A binder for this site has to satisfy two kinds of chemistry at once. The target, an HTH cro/C1-type domain-containing protein from Bacteroidota, mixes oily helical surfaces with acidic and basic side chains, so covering the former risks burying the latter without a partner.

The target sequence: MKKEDLPQEPGALSRLTRELCYVKNEDGKYETALSKGWDIKKEALDSAWVEVNDRVEEARKAVANGEKSPVYYFMELNLMDLAVLSGYTGFFVFFIKRHLKPSVFSSLSDKKLEKYAKAFDITVDELKNFKG

The starting antibody Fv: VH: QVQLTESGPGLVAPSQSLSITCTVSGFSLTSRLVHWVRQPPGKGLEWLVVILPDGIAFYNSALKSRLSISKDNSKSQVFLKMNSLQTDDTAMYYCARGITMQYWGQGTTLTVSS VL: DIELTQSPATLSVTPGDSVSLSCRASQSVYPYLHWYQQKSHESPRLLIKYASMSVSGIPSRFSGSGSGTDFTLSINSVETEDFGMYFCQQSFGAPFTFGGGTKLEIK

Predicted complex (target, then binder):
């Protein structure tokens, strides 16, 4: 099937997942609505949205409780897995995992924080000062 | 450093077409999405359309038949066109950047009057 | 489309009062709910994003809360520069609708 054979109807969700949300599949990996095509059923999309909201709230709580750094919250908020965030920031996944720890995050240089802030479309101050 | 500036014709007669331009600086249209929002005098905000970095657009369904959006990434310009104007299309027209619309232009007024 | 209902339509307050503005969504949109202030003859200004997240350059007296369908913007100790219109807006799904607004006026 060639690209030009795909439906031309722009499904709001199939386009918005590249900017607003990516859904997590059964394997625990993020995929976009474009990867699933334009025939994603409403029920599957509704269930994926409920899961996204729950994960974002759990991430917020984890930051508020001192269990995770702001990087963890903004990853979930922006529907980024470690590989996607590695691509935006240029950090290897190993280092991103370390930055999920509050103690490591609190010692990050402004230069490193700027890379995260740009990836998340926020300011460095917003990233640093996020408490949950 | 991030700036958006709207420009348009100001006054247009009913049944004619609107063309307004949002000129941006301090960011690339290949990396950030842009919205158009309008506000009739003394009324609230009405979201019109968004254009994504890849050029795909999503429209307010009530206005979709009359609206089109496009952009020229190399000129840092986003274009809004609206056909079949009526007097109730009189409003301030804004462009805004980003999912959370943190950056807004100053707006451009469109008056539709005979 | 996702409807956002703001209440009250108008609040008249004395400077120094603390107030809460309500926004109710027709379906769950948490956390993709944002608050804007618009003063007379100005563009909207983002106050709170993602229900409760602070925005750089916004006074700390502004705060947001809520989940699911019910959201609140709180202003602790209103100042004279705070009067104007307040709008909520959702970015959960297109069309990215706004609420009808709440007018905050100084008594």
């Amino acid at each position: 099937m060639k690209k030009e054979d795909l439906p031309q109807e722009p499904g709001a969700l199939s386009r918005l997942t590249r900017e607003l949300c990516y859904v997590k599949n059964e394997d625990g990996k993020y995929e976009t609505a474009l990867s699933k095509g334009w025939d994603i059923k409403k029920e599957a999309l509704d269930s994926a949205w409920v899961e996204v909201n729950d994960r974002v709230e759990e991430a917020r709580k984890a930051v508020a409780n001192g269990e995770k750094s702001p990087v963890y919250y903004f990853m979930e908020l922006n529907l980024m897995d470690l590989a996607v965030l590695s691509g935006y920031t240029g950090f290897f996944v190993f280092f991103i995992k370390r930055h999920l720890k509050p103690s490591v995050f609190s010692s990050l240089s402004d230069k490193k924080l700027e890379k995260y802030a740009k990836a998340f479309d926020i300011t460095v101050d917003e990233l640093k000062n996020f408490k949950g | 450093q991030v700036q958006l500036t709207e420009s348009g014709p100001g006054l247009v007669a009913p049944s004619q077409s609107l063309s307004i331009t949002c000129t941006v600086s301090g960011f690339s249209l290949t990396s950030r999405l842009v919205h158009w929002v309008r506000q009739p005098p003394g009324k609230g905000l009405e979201w019109l359309v968004v254009i994504l970095p890849d050029g795909i657009a999503f429209y307010n369904s009530a206005l979709k038949s009359r609206l089109s959006i496009s952009k020229d990434n190399s000129k840092s310009q986003v274009f809004l066109k609206m056909n079949s104007l009526q007097t109730d299309d009189t409003a301030m027209y804004y462009c805004a950047r980003g999912i959370t619309m943190q950056y807004w232009g100053q707006g451009t007024t469109l008056t539709v009057s005979s | 489309d996702i409807e956002l209902t703001q209440s009250p339509a108008t609040l008249s307050v004395t400077p120094g009062d603390s107030v809460s503005l309500s926004c109710r969504a027709s379906q769950s949109v948490y956390p993709y709910l944002h608050w804007y202030q618009q003063k007379s003859h100005e563009s909207p200004r983002l106050l709170i994003k993602y229900a409760s997240m602070s925005v750089s350059g916004i006074p700390s007296r502004f705060s947001g809360s809520g989940s699911g369908t019910d959201f609140t913007l709180s202003i602790n100790s209103v100042e004279t520069e705070d009067f104007g219109m307040y709008f909520c807006q959702q970015s959960f799904g297109a069309p990215f609708t706004f609420g009808g607004g709440t007018k905050l006026e100084i008594k």

HC and LC denote the antibody's heavy and light chains, each numbered sequentially. Every structure and outcome here is a computed prediction, untested by experiment.

We begin in CDR-L1, where LC Tyr32 rests against target Leu77 and hydrogen-bonds to its backbone. Is LC p.Tyr32His a help, a hindrance, or neither?

Prediction: a hindrance. The complex cannot be modelled with confidence. Histidine may be too short to reach the backbone that tyrosine holds.

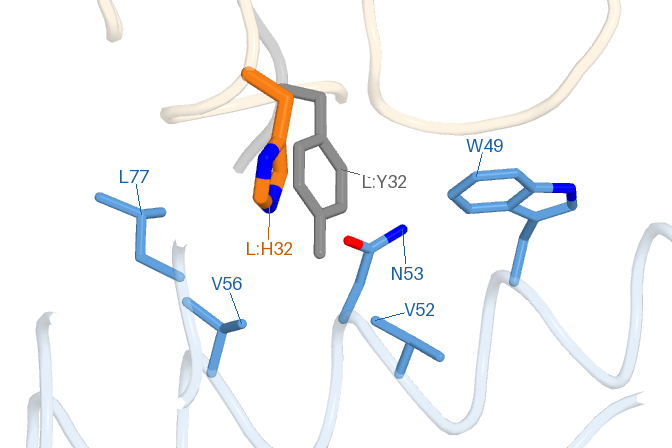
LC p.Tyr32His near target Trp49, Asn53 and Leu77, with the old side chain gray, the new one orange and the target blue. Throughout, dashed lines are the polar contacts of just the one model drawn; the text counts only contacts that most of the models share.

LC Ser56, in CDR-L2, hydrogen-bonds to target Thr123 and, through its backbone, to Glu126. Is LC p.Ser56Asn better, worse, or a tie?

Prediction: a tie. Asparagine touches Thr123 without those bonds, and the antibody moves, losing contacts with target Lys118 and Leu16. The contacts don't explain why this costs so little. Serine stays.

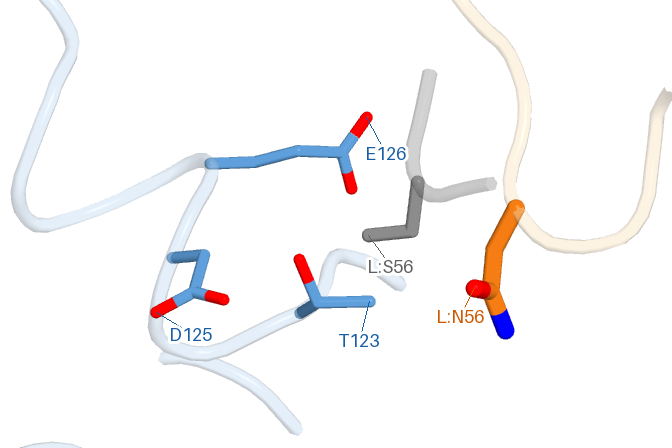
LC p.Ser56Asn beside target Thr123, Asp125 and Glu126.

Back at LC Tyr32 and its hold on target Leu77, does LC p.Tyr32Pro raise, lower, or preserve predicted binding?

Prediction: it lowers it. No reliable arrangement emerges. Proline has no hydrogen-bond donor and restricts the loop, and either could matter.

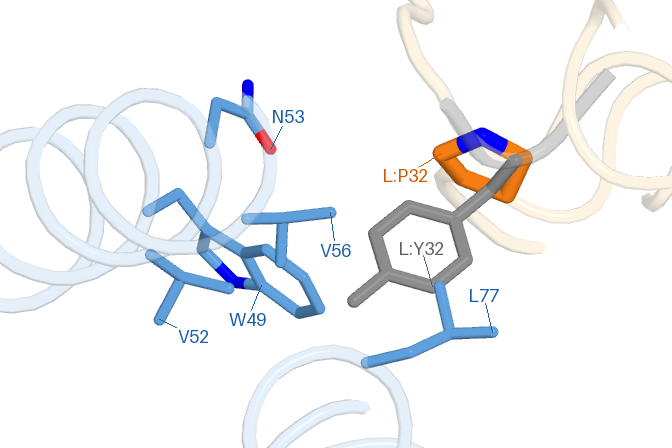
LC p.Tyr32Pro overlaid on the earlier complex, near target Trp49, Asn53 and Leu77.

LC Met53, in CDR-L2, lies against target Phe74 and Phe130. What's your verdict on LC p.Met53Asn?

Prediction: neither help nor hindrance. Asparagine hydrogen-bonds to target Tyr73 and HC Arg32 gains a salt bridge to target Glu9, while LC Tyr32 loses its packing with Leu77. Polar gains plausibly offset nonpolar losses. Methionine stays.

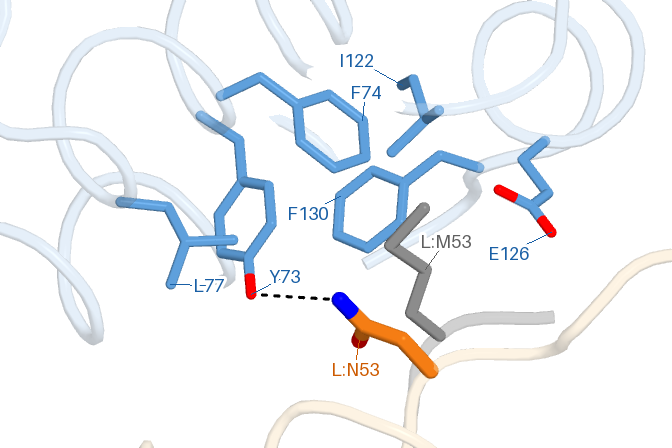
LC p.Met53Asn among target Tyr73, Phe74 and Phe130.

LC Tyr50, also in CDR-L2, presses against target Leu77. How would you tag LC p.Tyr50Phe: better, worse, or tie?

Prediction: far worse. Removing only a hydroxyl leaves no trustworthy model of the complex. That hydroxyl has no evident bond to the target, so the contacts don't account for the loss.

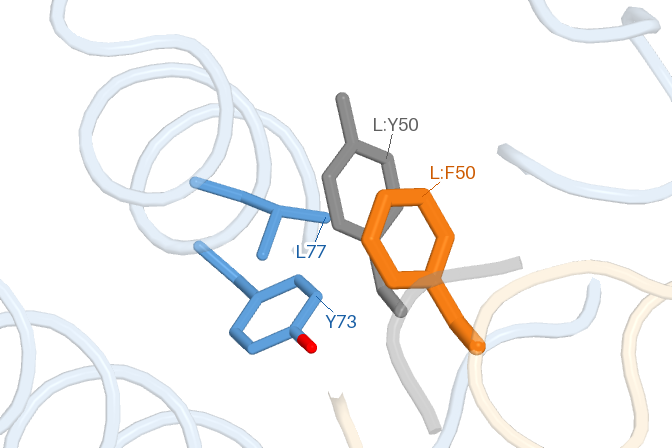
LC p.Tyr50Phe beside target Tyr73 and Leu77.

In CDR-H3, HC Arg97 forms a salt bridge with target Asp121. Which way does HC p.Arg97Ile move predicted binding, if at all?

Prediction: down. Isoleucine makes no lasting contact, and the antibody docks differently. The charge pair probably helps set its orientation.

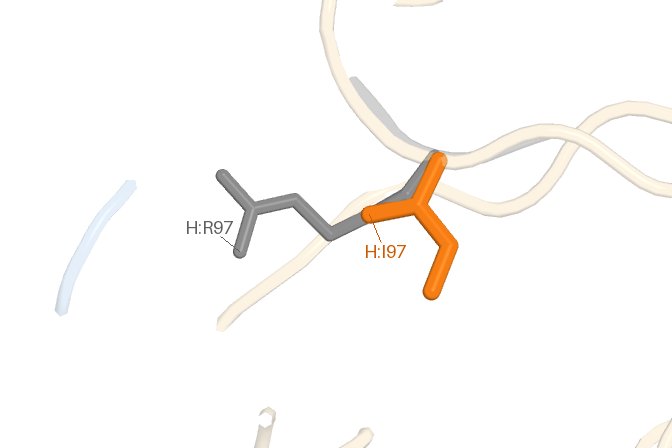
HC p.Arg97Ile, with the old binder overlaid on the new pose and no target residue near enough to draw.

Nearby in CDR-H3, HC Ile99 has no consistent contact with the target. Does HC p.Ile99Lys help, hinder, or do neither?

Prediction: it helps. The antibody adjusts its position, and lysine hydrogen-bonds to target Asn78. A long, amine-tipped chain seems to reach a partner that isoleucine cannot use. This becomes the best design so far.

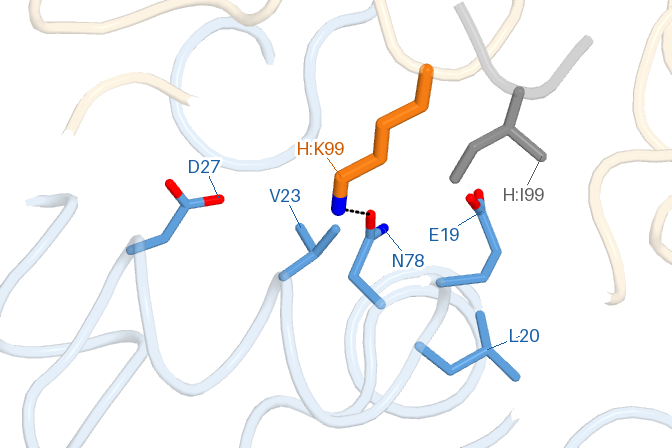
HC p.Ile99Lys near target Glu19, Asp27 and Asn78.

HC Leu33, in CDR-H1, likewise has no regular partner on the target. With Lys99 in place, is HC p.Leu33Arg better, worse, or level?

Prediction: better. Arginine forms a salt bridge with target Glu9, and as the complex resettles, HC Lys99 comes against target Asp121. Positive charge near an acidic residue is the likely benefit. The change is kept.

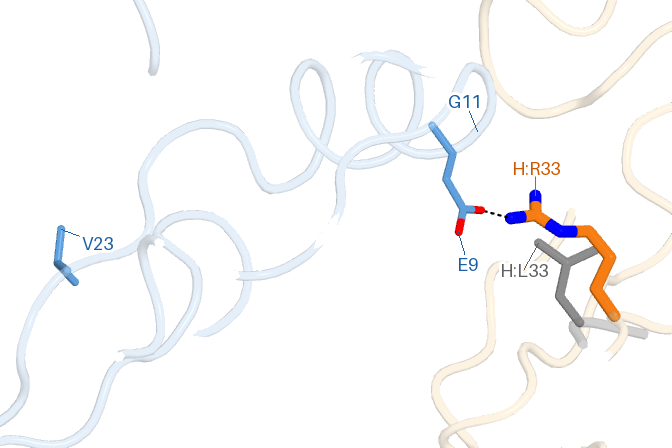
HC p.Leu33Arg near target Glu9, Gly11 and Val23.

In the best design so far, LC Tyr32 touches target Pro10 and Leu77 and still bonds to the Leu77 backbone. Does LC p.Tyr32Lys raise, lower, or preserve predicted binding?

Prediction: it lowers it sharply. Lysine only grazes Leu77, the antibody slips, and HC Lys99 loses its packing with target Asp121. A slender chain seems a poor substitute for a flat group that both packs and bonds.

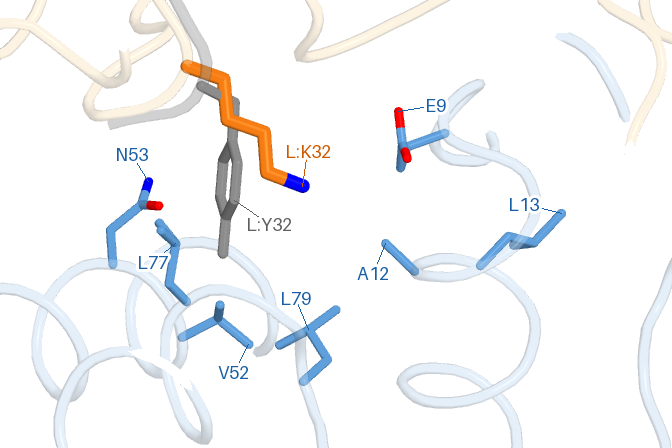
LC p.Tyr32Lys near target Glu9, Asn53 and Leu77.

HC Ser31, in CDR-H1, just brushes target Lys118. Would you call HC p.Ser31Asp a help, a hindrance, or neither?

Prediction: a help. Aspartate settles against Lys118 and forms a salt bridge, so complementary charge is the probable reason. It joins HC Arg33 and Lys99 in the best design so far.

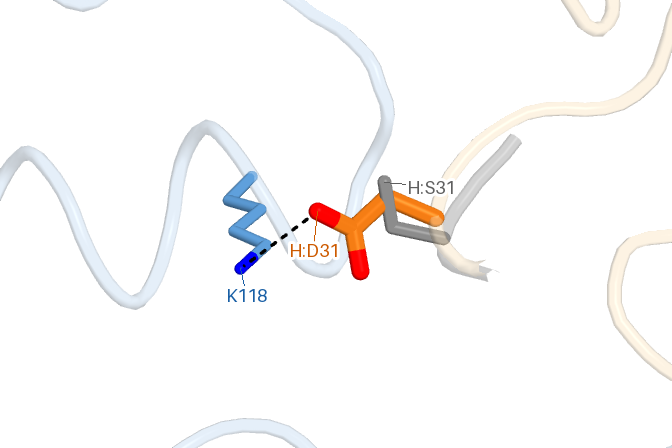
HC p.Ser31Asp beside target Lys118.

LC Ala94, in CDR-L3, sits against target Gln8. Which tag fits LC p.Ala94Tyr: better, worse, or tie?

Prediction: tie. The larger ring finds no stable partner, which suggests that the Gln8 contact matters little. Alanine stays.

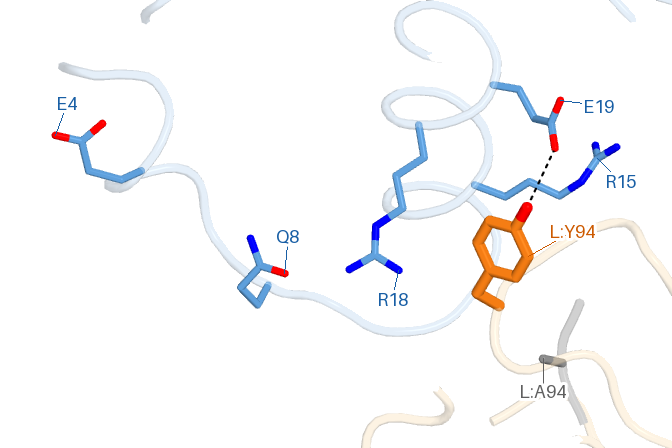
LC p.Ala94Tyr near target Gln8, Arg15 and Arg18.

LC Phe96, in the same loop, also touches target Gln8 at this stage. Does predicted binding rise, fall, or hold with LC p.Phe96Leu?

Prediction: it holds. Leucine makes no persistent contact and the antibody moves somewhat, so here too Gln8 looks dispensable. Phenylalanine is retained.

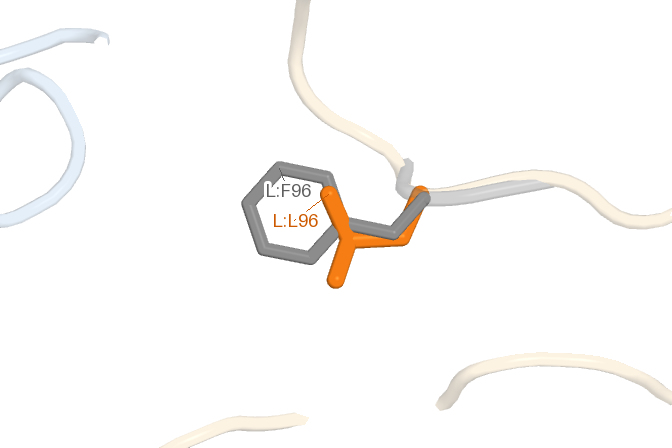
LC p.Phe96Leu, with the old binder overlaid on the new pose and no target residue within drawing range.

HC Ile56, in CDR-H2, makes glancing contact with target Lys3. Help, hindrance, or neither for HC p.Ile56Asn?

Prediction: neither. Asparagine is just as marginal to Lys3, so this position probably lies at the rim of the interface. Isoleucine stays.

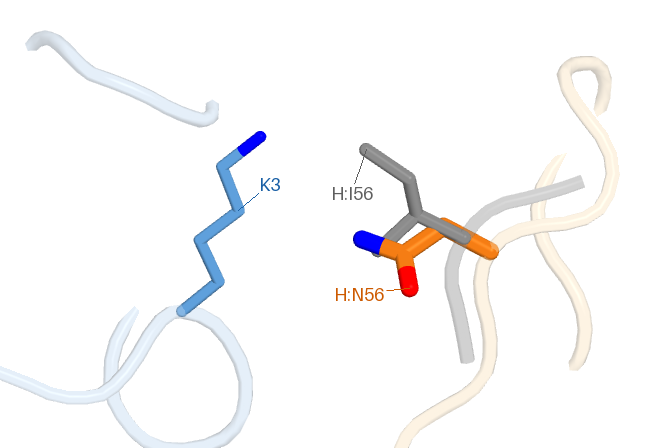
HC p.Ile56Asn beside target Lys3.

LC Phe92, in CDR-L3, leans on target Trp49. Does LC p.Phe92Trp come out better, worse, or tied?

Prediction: tied. Tryptophan keeps Trp49 and also reaches target Asn53 as the antibody repositions. Either ring apparently does the job, and phenylalanine remains.

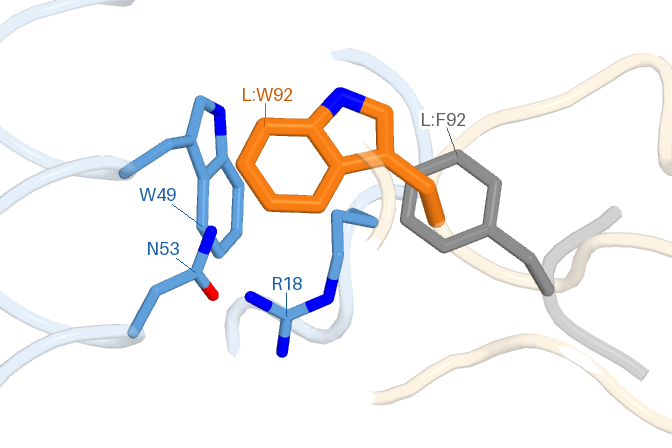
LC p.Phe92Trp near target Arg18, Trp49 and Asn53.

LC Tyr32 still lies against target Leu77 and bonds to its backbone. Does LC p.Tyr32Arg raise, lower, or preserve predicted binding?

Prediction: it raises it, and the change is kept. Arginine retains the Leu77 backbone bond, adds one to target Asn53 and lies against Trp49. Its flat guanidinium group can pack and donate hydrogen bonds at long reach, which may explain why it succeeds where histidine, proline and lysine do not, although those were tried in earlier designs.

The wider interface rearranges too. HC Asp54 gains a salt bridge to target Arg18, HC Arg32 closes on Asp121, and LC Pro31 meets Asn53. Meanwhile, HC Asp31 lets go of target Lys118, and HC Lys99 loses a backbone hydrogen bond to Asp121.

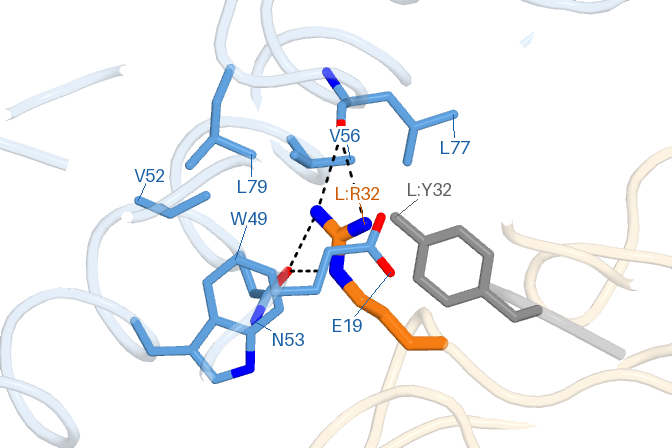
LC p.Tyr32Arg among target Trp49, Asn53 and Leu77.

The best design overall carries HC p.Ser31Asp + p.Leu33Arg + p.Ile99Lys and LC p.Tyr32Arg. It is predicted to be far better than the start, with a confidently modelled interface.

Its sequence: VH: QVQLTESGPGLVAPSQSLSITCTVSGFSLTDRRVHWVRQPPGKGLEWLVVILPDGIAFYNSALKSRLSISKDNSKSQVFLKMNSLQTDDTAMYYCARGKTMQYWGQGTTLTVSS VL: DIELTQSPATLSVTPGDSVSLSCRASQSVYPRLHWYQQKSHESPRLLIKYASMSVSGIPSRFSGSGSGTDFTLSINSVETEDFGMYFCQQSFGAPFTFGGGTKLEIK

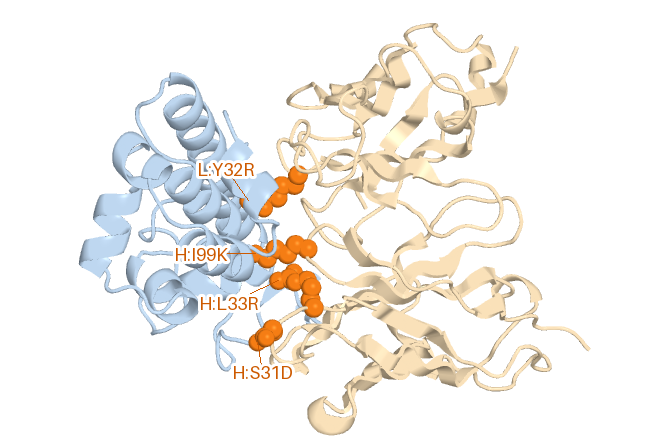
The final complex, with the target pale blue, the binder pale orange and the changed side chains as orange spheres.

So what does this target want? Around its Leu77, the predictions favor tyrosine at LC 50 and a long, flat-ended hydrogen-bond donor at LC 32, with arginine ahead of tyrosine. An aromatic ring at LC 92 covers target Trp49. LC Met53 lies on the target's aromatic patch and LC Ser56 bonds to Thr123 and Glu126, though both positions tolerate asparagine.

The predictions also favor matched charges. HC Arg32 and Arg97 pair with target Asp121, HC Lys99 with Glu19 while also bonding to Asn78, HC Asp54 with Arg18, and LC Lys49 with Glu126. HC Asp31 and Arg33 each help when introduced, but neither keeps its salt bridge in the final model, so their lasting value is uncertain.

The changes tried at HC 56, LC 94 and LC 96 make little difference. The ones to avoid, on these predictions, are phenylalanine at LC 50, isoleucine at HC 97, and histidine, proline or lysine at LC 32, where positive charge alone does not appear to be enough.